A lysine sits on a strand in this binding site, where every other residue belongs to a loop or a helix. The site lies on a KANL3/Tex30 alpha/beta hydrolase-like domain-containing protein from a Candidatus Dojkabacteria bacterium, and our binder is a 76-residue miniprotein. All the structures and binding effects here come from computation, with nothing measured.

Here is the target: MKFIYLPGNGKVNESELREFVRMLEDHNQKVAGHQYLHWADESLSFDEESELEILKEEFNDEEYVVLGKSIGTYLAVKVAEKLKEKVKFVVLMGIPTGIGEDKTSQYSKILSELDCPIYVIQNDKDPYGVLDDMRKVMEGVDYNEIVMEADNHIYMYADEVENILINAGILESL

And here is the starting binder: REELFARILELVAGAEEELLEKAEERIEELRKFSDVMVDEFEEFFDERIAAIDPDSPKFSSKAARAVLRAFNDVDF

Computed backbone of the complex, before any changes:
């Protein structure tokens, strides 16, 4: 079992990535915390194809748990499209609804074909994706919805995700 | 919003071909973004553009880099 964590766009999201990686490493899990090329080279910008090509190096003959925040939820969908039945669990945090229909339309199309548990954690007044808009993006997907009372785009919910994964039998209580 | 993008395209027009293409691609992505995200981009871009010497012979190239950097600052 291998975990893949896909962060939000800006380098400021490195702190959220490290919190999730730390939690998973405390459970003795294999974890790939993906760091974007543009975090190390400011002349680059988010490029889906380049990031997916790097992520292929993490793919082998394992089963996967995929975690994503913001634009990382979109990459999580693309990773799940590639890995298919090897993805055993998905957690999406802060789905961005204003990144263009060419991306948001892919969530329901790809995720509705997965047979694994899918969780979405969304701040109800997230300015980048209010709850009702997230529900439209996810229309037709069988998923577990966790609504947090917050008006920001901060998803430091490692404790909540840990509990989800323990209750699902993916992690053991520490 | 189109006024913002037209202004940016004028500022970057003299940049090197590769850099100009990168900046134009980011503007095309921004056209798909919500008002909240575009407003945040504009705030970051305006801060960066204000720091550029308006008489610099490299103004357009620096403005194009400001597009890329401001895009990377938006918290999507």
């Amino acid at each position: 079992m291998k975990f893949i964590y896909l962060p939000g766009n800006g380098k400021v999201n490195e702190s959220e990535l490290r919190e999730f990686v730390r939690m998973l490493e405390d459970h003795n899990q294999k974890v790939a915390g993906h760091q974007y090329l543009h975090w190390a080279d400011e002349s680059l910008s988010f490029d889906e194809e380049s990031e997916l090509e790097i992520l292929k190096e993490e793919f082998n003959d394992e089963e996967y748990v995929v975690l994503g925040k913001s634009i990382g939820t979109y990459l999580a969908v693309k990773v799940a499209e590639k890995l298919k039945e090897k993805v055993k669990f998905v957690v999406l945090m802060g789905i961005p609804t204003g990144i263009g229909e060419d991306k948001t339309s892919q969530y329901s199309k790809i995720l509705s074909e997965l047979d694994c548990p899918i969780y979405v954690i969304q701040n109800d007044k997230d300015p980048y994706g209010v709850l009702d808009d997230m529900r439209k993006v996810m229309e037709g997907v069988d998923y577990n919805e966790i609504v947090m009372e917050a008006d920001n785009h901060i998803y430091m919910y490692a404790d909540e995700v840990e509990n989800i994964l323990i209750n699902a039998g993916i992690l053991e209580s520490l | 919003r189109e006024e913002l993008f037209a202004r940016i395209l004028e500022l970057v027009a003299g940049a090197e071909e590769e850099l100009l293409e990168k900046a134009e691609e980011r503007i095309e992505e921004l056209r798909k973004f919500s008002d909240v995200m575009v407003d945040e981009f504009e705030e970051f871009f305006d801060e960066r553009i204000a720091a550029i010497d308006p008489d610099s012979p490299k103004f357009s190239s620096k403005a194009a880099r400001a597009v890329l950097r401001a895009f990377n600052d938006v918290d999507f």

That lysine, the target's K69, forms a salt bridge with D75 in the binder's tail. The binder's fourth helix runs along target residues 42 to 45, while its third meets I99, P127 and Y128.

We begin with E29P and E40K, and the predicted verdict is a loss. The binder's E29, in helix 2, gives up a salt bridge to the target's K103, and proline tends to disturb helices. In helix 3, K40 still rests against the target's Y128 but lacks the hydrogen bond that glutamate made. Either substitution could be responsible.

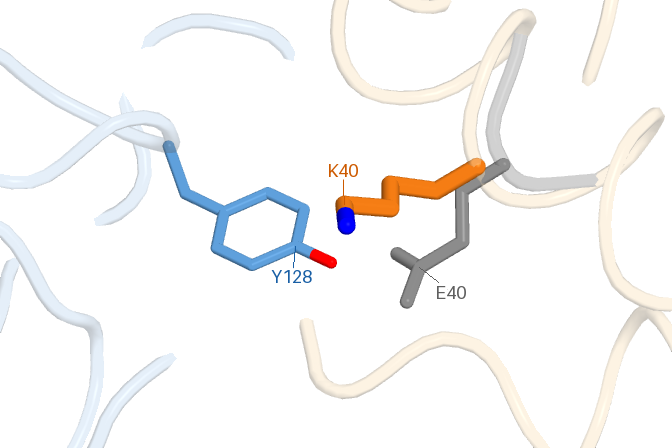
E40K beside the target's Y128, with the old side chain gray, the new one orange and target residues blue. The close-ups each come from a single predicted structure, whose polar contacts are dashed; the discussion ignores those that don't recur across predictions.

The next candidate combines K22D, E40Q, R69H and D75S, which push predicted binding far downward. No reliable placement emerges, so we can only reason from the old contacts. The binder's K22 merely grazes the target's S43, but E40 bonds to Y128, R69 pairs with E42, and D75 engages N13, K69, Y128 and H153. Giving up those charge pairs plausibly matters, though no substitution is isolated.

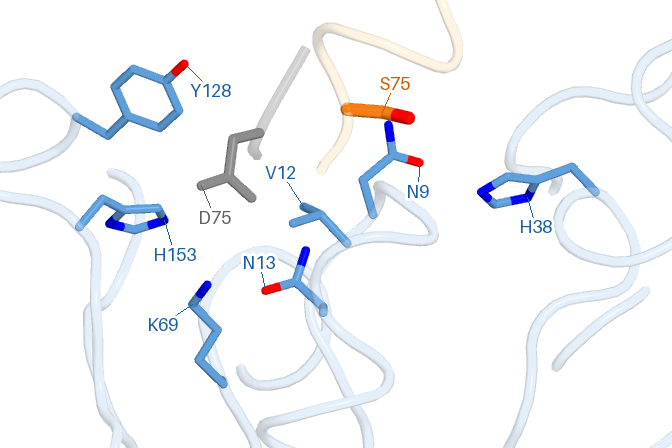
D75S laid onto the earlier pose, near the target's N13, K69, Y128 and H153.

For R69I with N72Y, the model expects binding to fall sharply, and it cannot settle on a pose. Both sit in binder helix 4. Isoleucine cannot keep the salt bridge to the target's E42, and tyrosine may be too bulky where asparagine nestles against H38 and hydrogen-bonds to S45 and the L44 backbone.

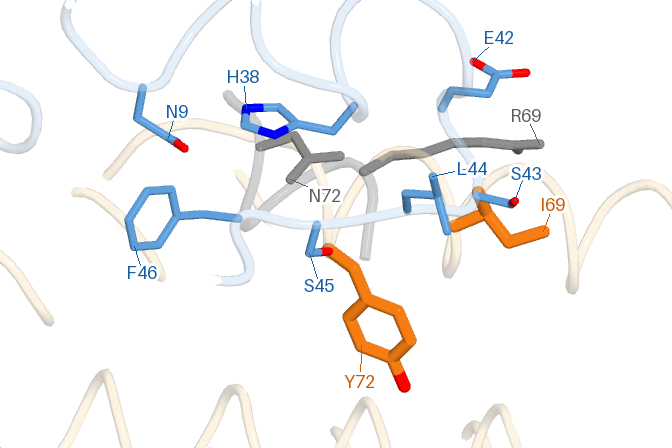
N72Y and R69I laid onto the earlier pose, by the target's H38, E42, L44 and S45.

F71K with F76Y is judged highly detrimental to predicted binding, and the docking becomes uncertain. Lysine removes the binder's ring beside the target's S45. The terminal F76 lies against the target's N9 and I71, with its backbone bonded to S70 and I71, and an added hydroxyl might not fit there.

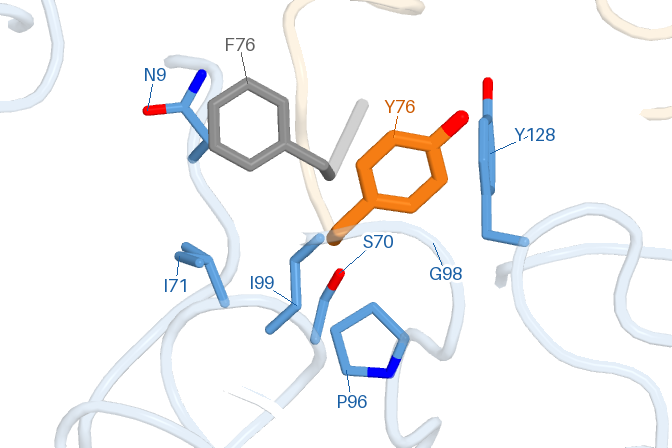
F76Y among the target's N9, S70, I71, I99 and Y128.

The E40N and N72L variant is thought to be much less able to bind, and has no dependable pose. Asparagine at 40 may be too short to reach the target's Y128. Leucine at 72 is roughly the right size, but its side chain cannot hydrogen-bond to L44 or S45.

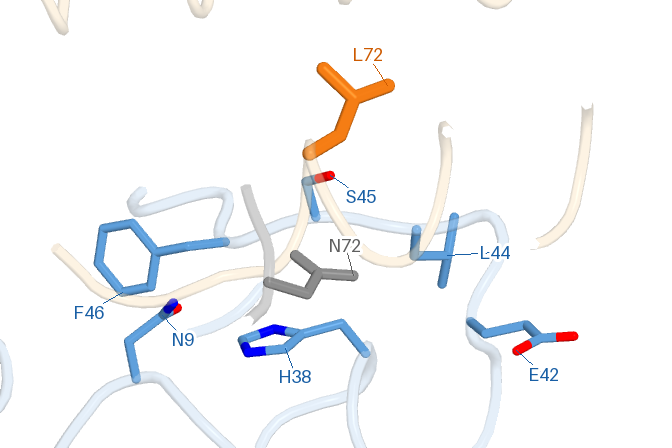
N72L laid onto the earlier pose, near the target's H38, L44 and S45.

Now we make a single substitution, F71Y, and the computed outcome is an improvement. The ring, in helix 4, still leans on the target's S45, and a hydroxyl may suit that polar neighborhood. Yet the contacts don't explain the gain: this residue's backbone bond to N9 disappears, as does the binder's E29 salt bridge to K103. This becomes the working design.

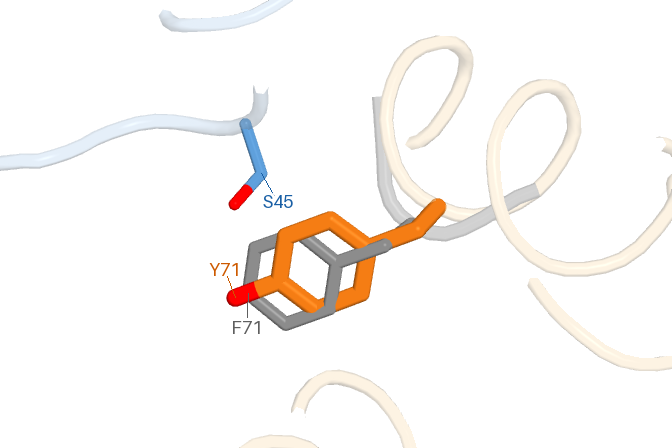
F71Y next to the target's S45.

For K32E with F33L, the predicted verdict is a gain. At the end of helix 2, the binder trades a salt bridge with the target's D102 for a nearby like charge, normally a penalty. In the following loop, leucine keeps phenylalanine's contact with the target's I99. Elsewhere, the binder's E29 replaces R26 in bonding to S45, S34 settles against G98, and R65 pairs with E42. A small repositioning may therefore outweigh the repulsion. We carry both substitutions forward.

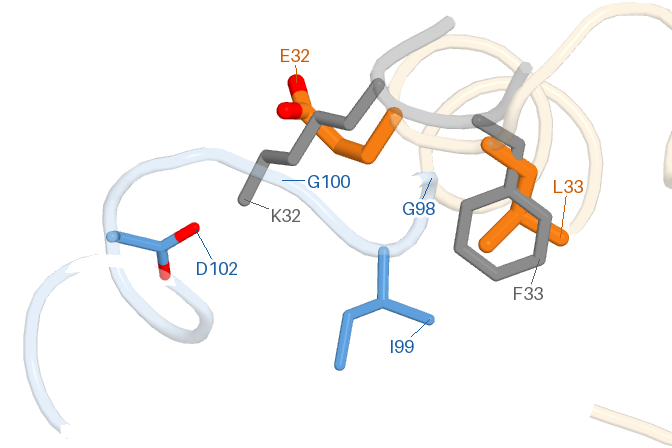
K32E and F33L beside the target's G98, I99, G100 and D102.

Together, E40F, Y71A, N72Q and D75Q drive modelled binding steeply downward, leaving no trustworthy pose. Phenylalanine cannot hydrogen-bond to the target's Y128, and alanine strips away the ring at S45. The glutamines lengthen side chains that bond to the target's E42 and L44 backbone and to N13, and Q75 has no charge to offer K69. We cannot apportion the blame.

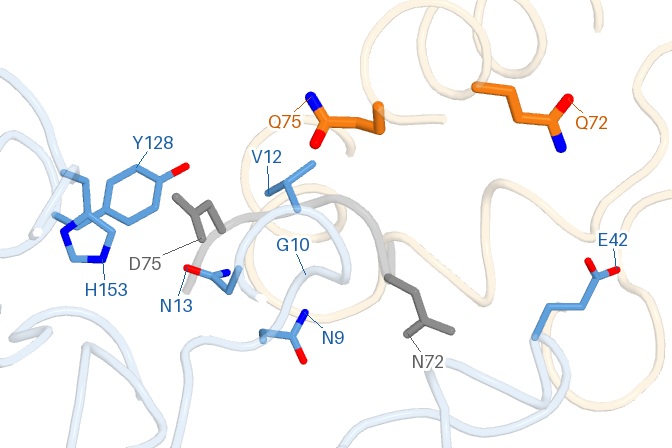
D75Q and N72Q laid onto the earlier pose, near the target's N9, N13, E42 and H153.

With V36A and L68M, the model expects a large fall in binding. In helix 3, the binder's V36 covers the target's P127 and Y128, whereas alanine holds no lasting contact. In helix 4, L68 only brushes E42 and S43, and methionine loses even that. The R65 salt bridge to the target's E42 also goes. Losing valine's hydrophobic fit is a plausible cause, though it isn't tested alone.

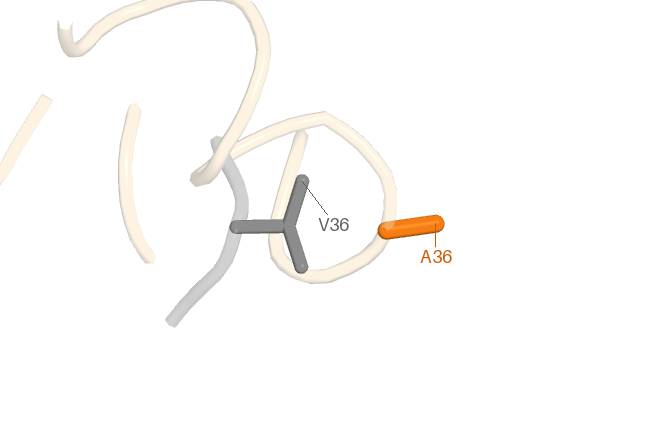
V36A with the old binder laid onto the new pose, where no target residue is close enough to draw.

K22L on its own is computed to be strongly detrimental. In the working design this helix 2 lysine rests against the target's S43, and with leucine the binder finds no convincing position. That modest contact hardly explains so large an effect.

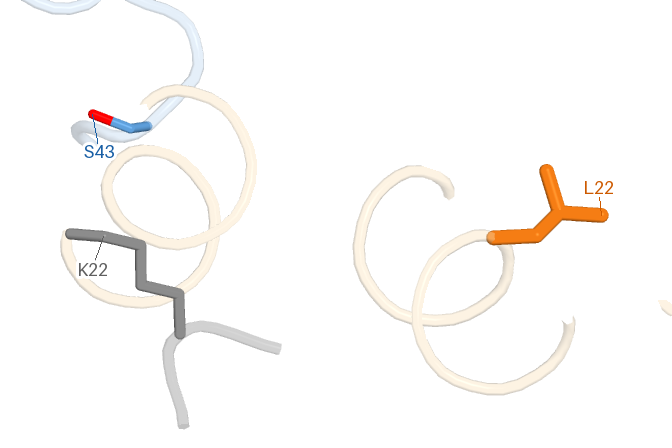
K22L laid onto the earlier pose, beside the target's S43.

The variant with E16D, K22L, K62Q and R69N is thought to be better able to bind. Binder positions 16, in a loop, and 62, in helix 4, make no persistent target contact before or after. N69 hydrogen-bonds to the target's E42 in place of arginine's salt bridge, perhaps enough because the binder's R65 already supplies a positive charge there. L22 now sits against S43, so the effect of K22L evidently depends on its company. All four substitutions enter the working design, with none individually credited.

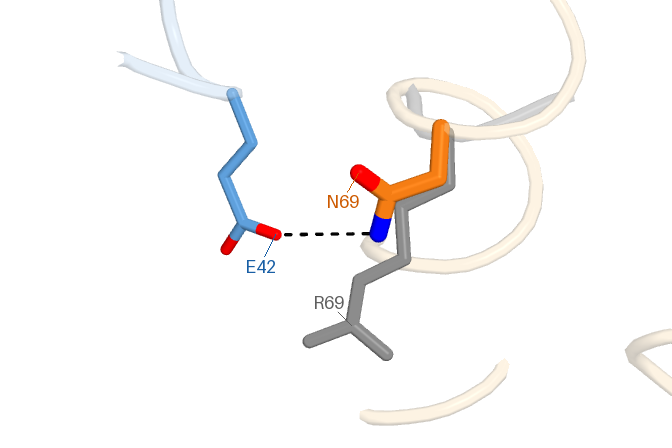
R69N next to the target's E42.

We then change the binder by N72W, and the predicted outcome is a steep decline. Tryptophan touches more of the target, reaching K11, H38, W39 and E42 and bonding to the H38 backbone, but the bond to the L44 backbone is gone. Elsewhere, the binder's E40 gains packing with Y128 and D75 a bond to G10, while M37 leaves I99, N69 releases E42, and D75 releases H153. The large ring seems to win contacts by shifting its neighbors out of place.

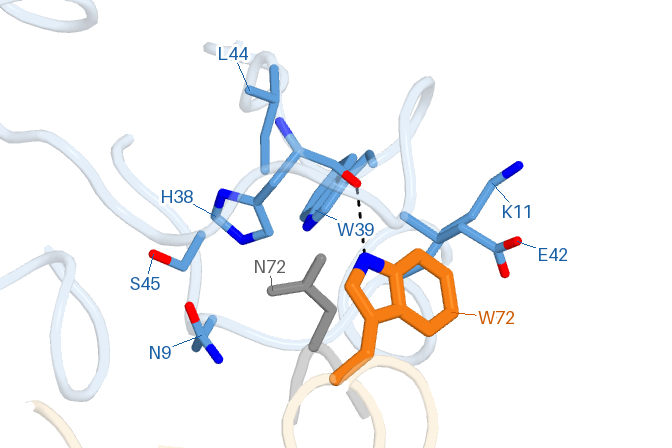
N72W among the target's K11, H38, W39, E42 and L44.

For L22V, E40A, L68R and N69T, the computed verdict is a loss. R68 adds a salt bridge to the target's E42 and lies against S43. However, V22 only skims S43, A40 forfeits the hydrogen bond to Y128, and T69 touches E42 without bonding to it. The binder's F76 also slips off Y128. The new charge pair apparently cannot make up for all this.

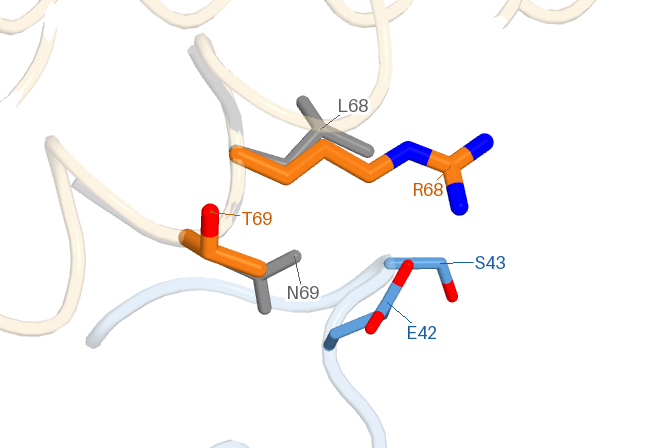
L68R and N69T beside the target's E42 and S43.

F76W sends expected binding far downward. The binder's terminal residue keeps its backbone bonds to the target's N9, S70 and I71, and still touches N9, I71 and I99. But the larger ring contacts F46 and no longer meets Y128. This pocket appears to fit phenylalanine closely, which is also consistent with the earlier candidate containing F76Y.

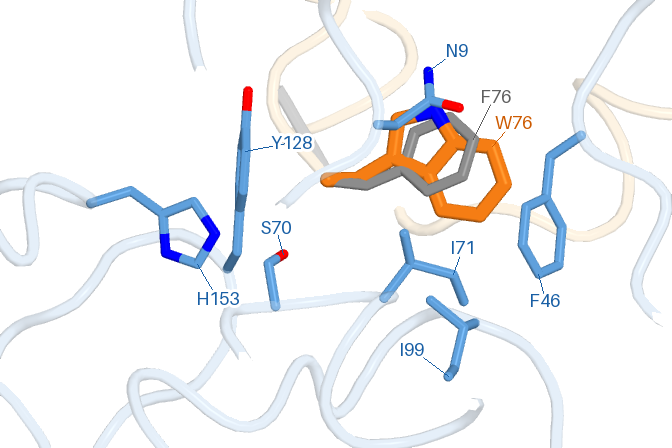
F76W among the target's N9, F46, S70, I71, I99 and Y128.

For N72D with V74A, the model expects binding to drop heavily, and offers no credible pose. Aspartate keeps asparagine's shape but cannot donate a side-chain hydrogen bond, and it brings a negative charge near the target's E42. The binder's V74 bonds to the target's N9 through its backbone, which alanine could also do, although it might loosen the tail.

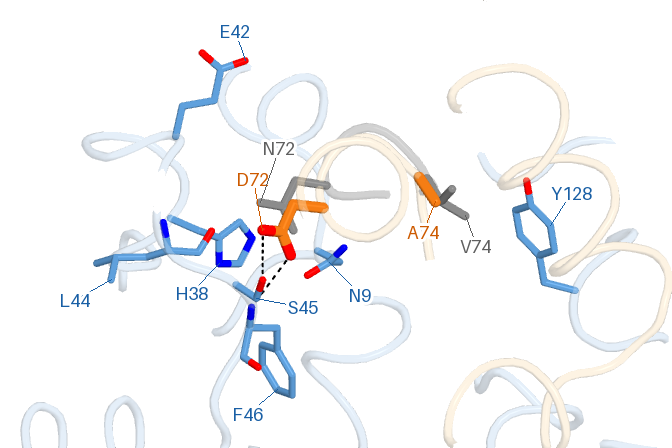
N72D and V74A laid onto the earlier pose, near the target's N9, H38, E42 and L44.

The best design overall carries E16D, K22L, K32E, F33L, K62Q, R69N and F71Y. It is predicted to bind far better than the start, with a confidently modelled interface.

Its sequence is: REELFARILELVAGADEELLELAEERIEELRELSDVMVDEFEEFFDERIAAIDPDSPKFSSQAARAVLNAYNDVDF

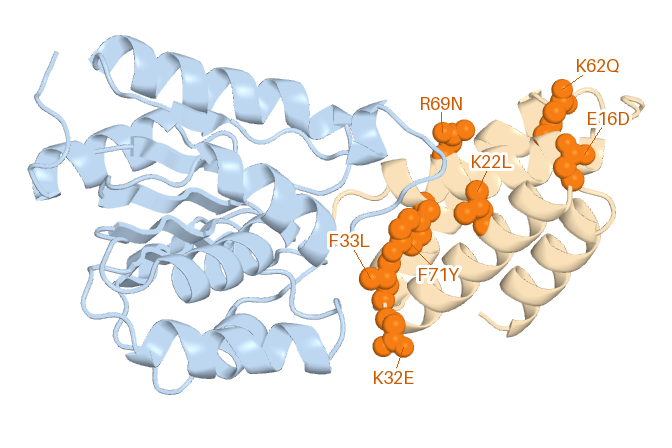
The whole final complex, with the target pale blue, the binder pale orange and side chains that differ from the start as orange spheres.

So what does this target want? The predictions favor a binder tail whose backbone bonds to the target's N9, S70, I71 and H153, with aspartate at 75 facing K69 and N13, and phenylalanine at 76 against I71, I99 and Y128. In helix 4, they favor a small amide at 72, since every candidate replacing that asparagine fares far worse, and tyrosine at 71 against S45. The target's E42 is met by the binder's R65 and a hydrogen-bonding N69. In helix 3, the favored designs keep hydrophobic V36 and M37 over the target's I99, P127 and Y128, and glutamate at 40 to bond with Y128, though these positions are never tested alone.

The predictions argue against tryptophan at 72 or 76, and against assuming that extra contacts or salt bridges mean tighter binding. Around the edges, at binder positions 22 and 32, they favor judging each substitution together with the others it accompanies.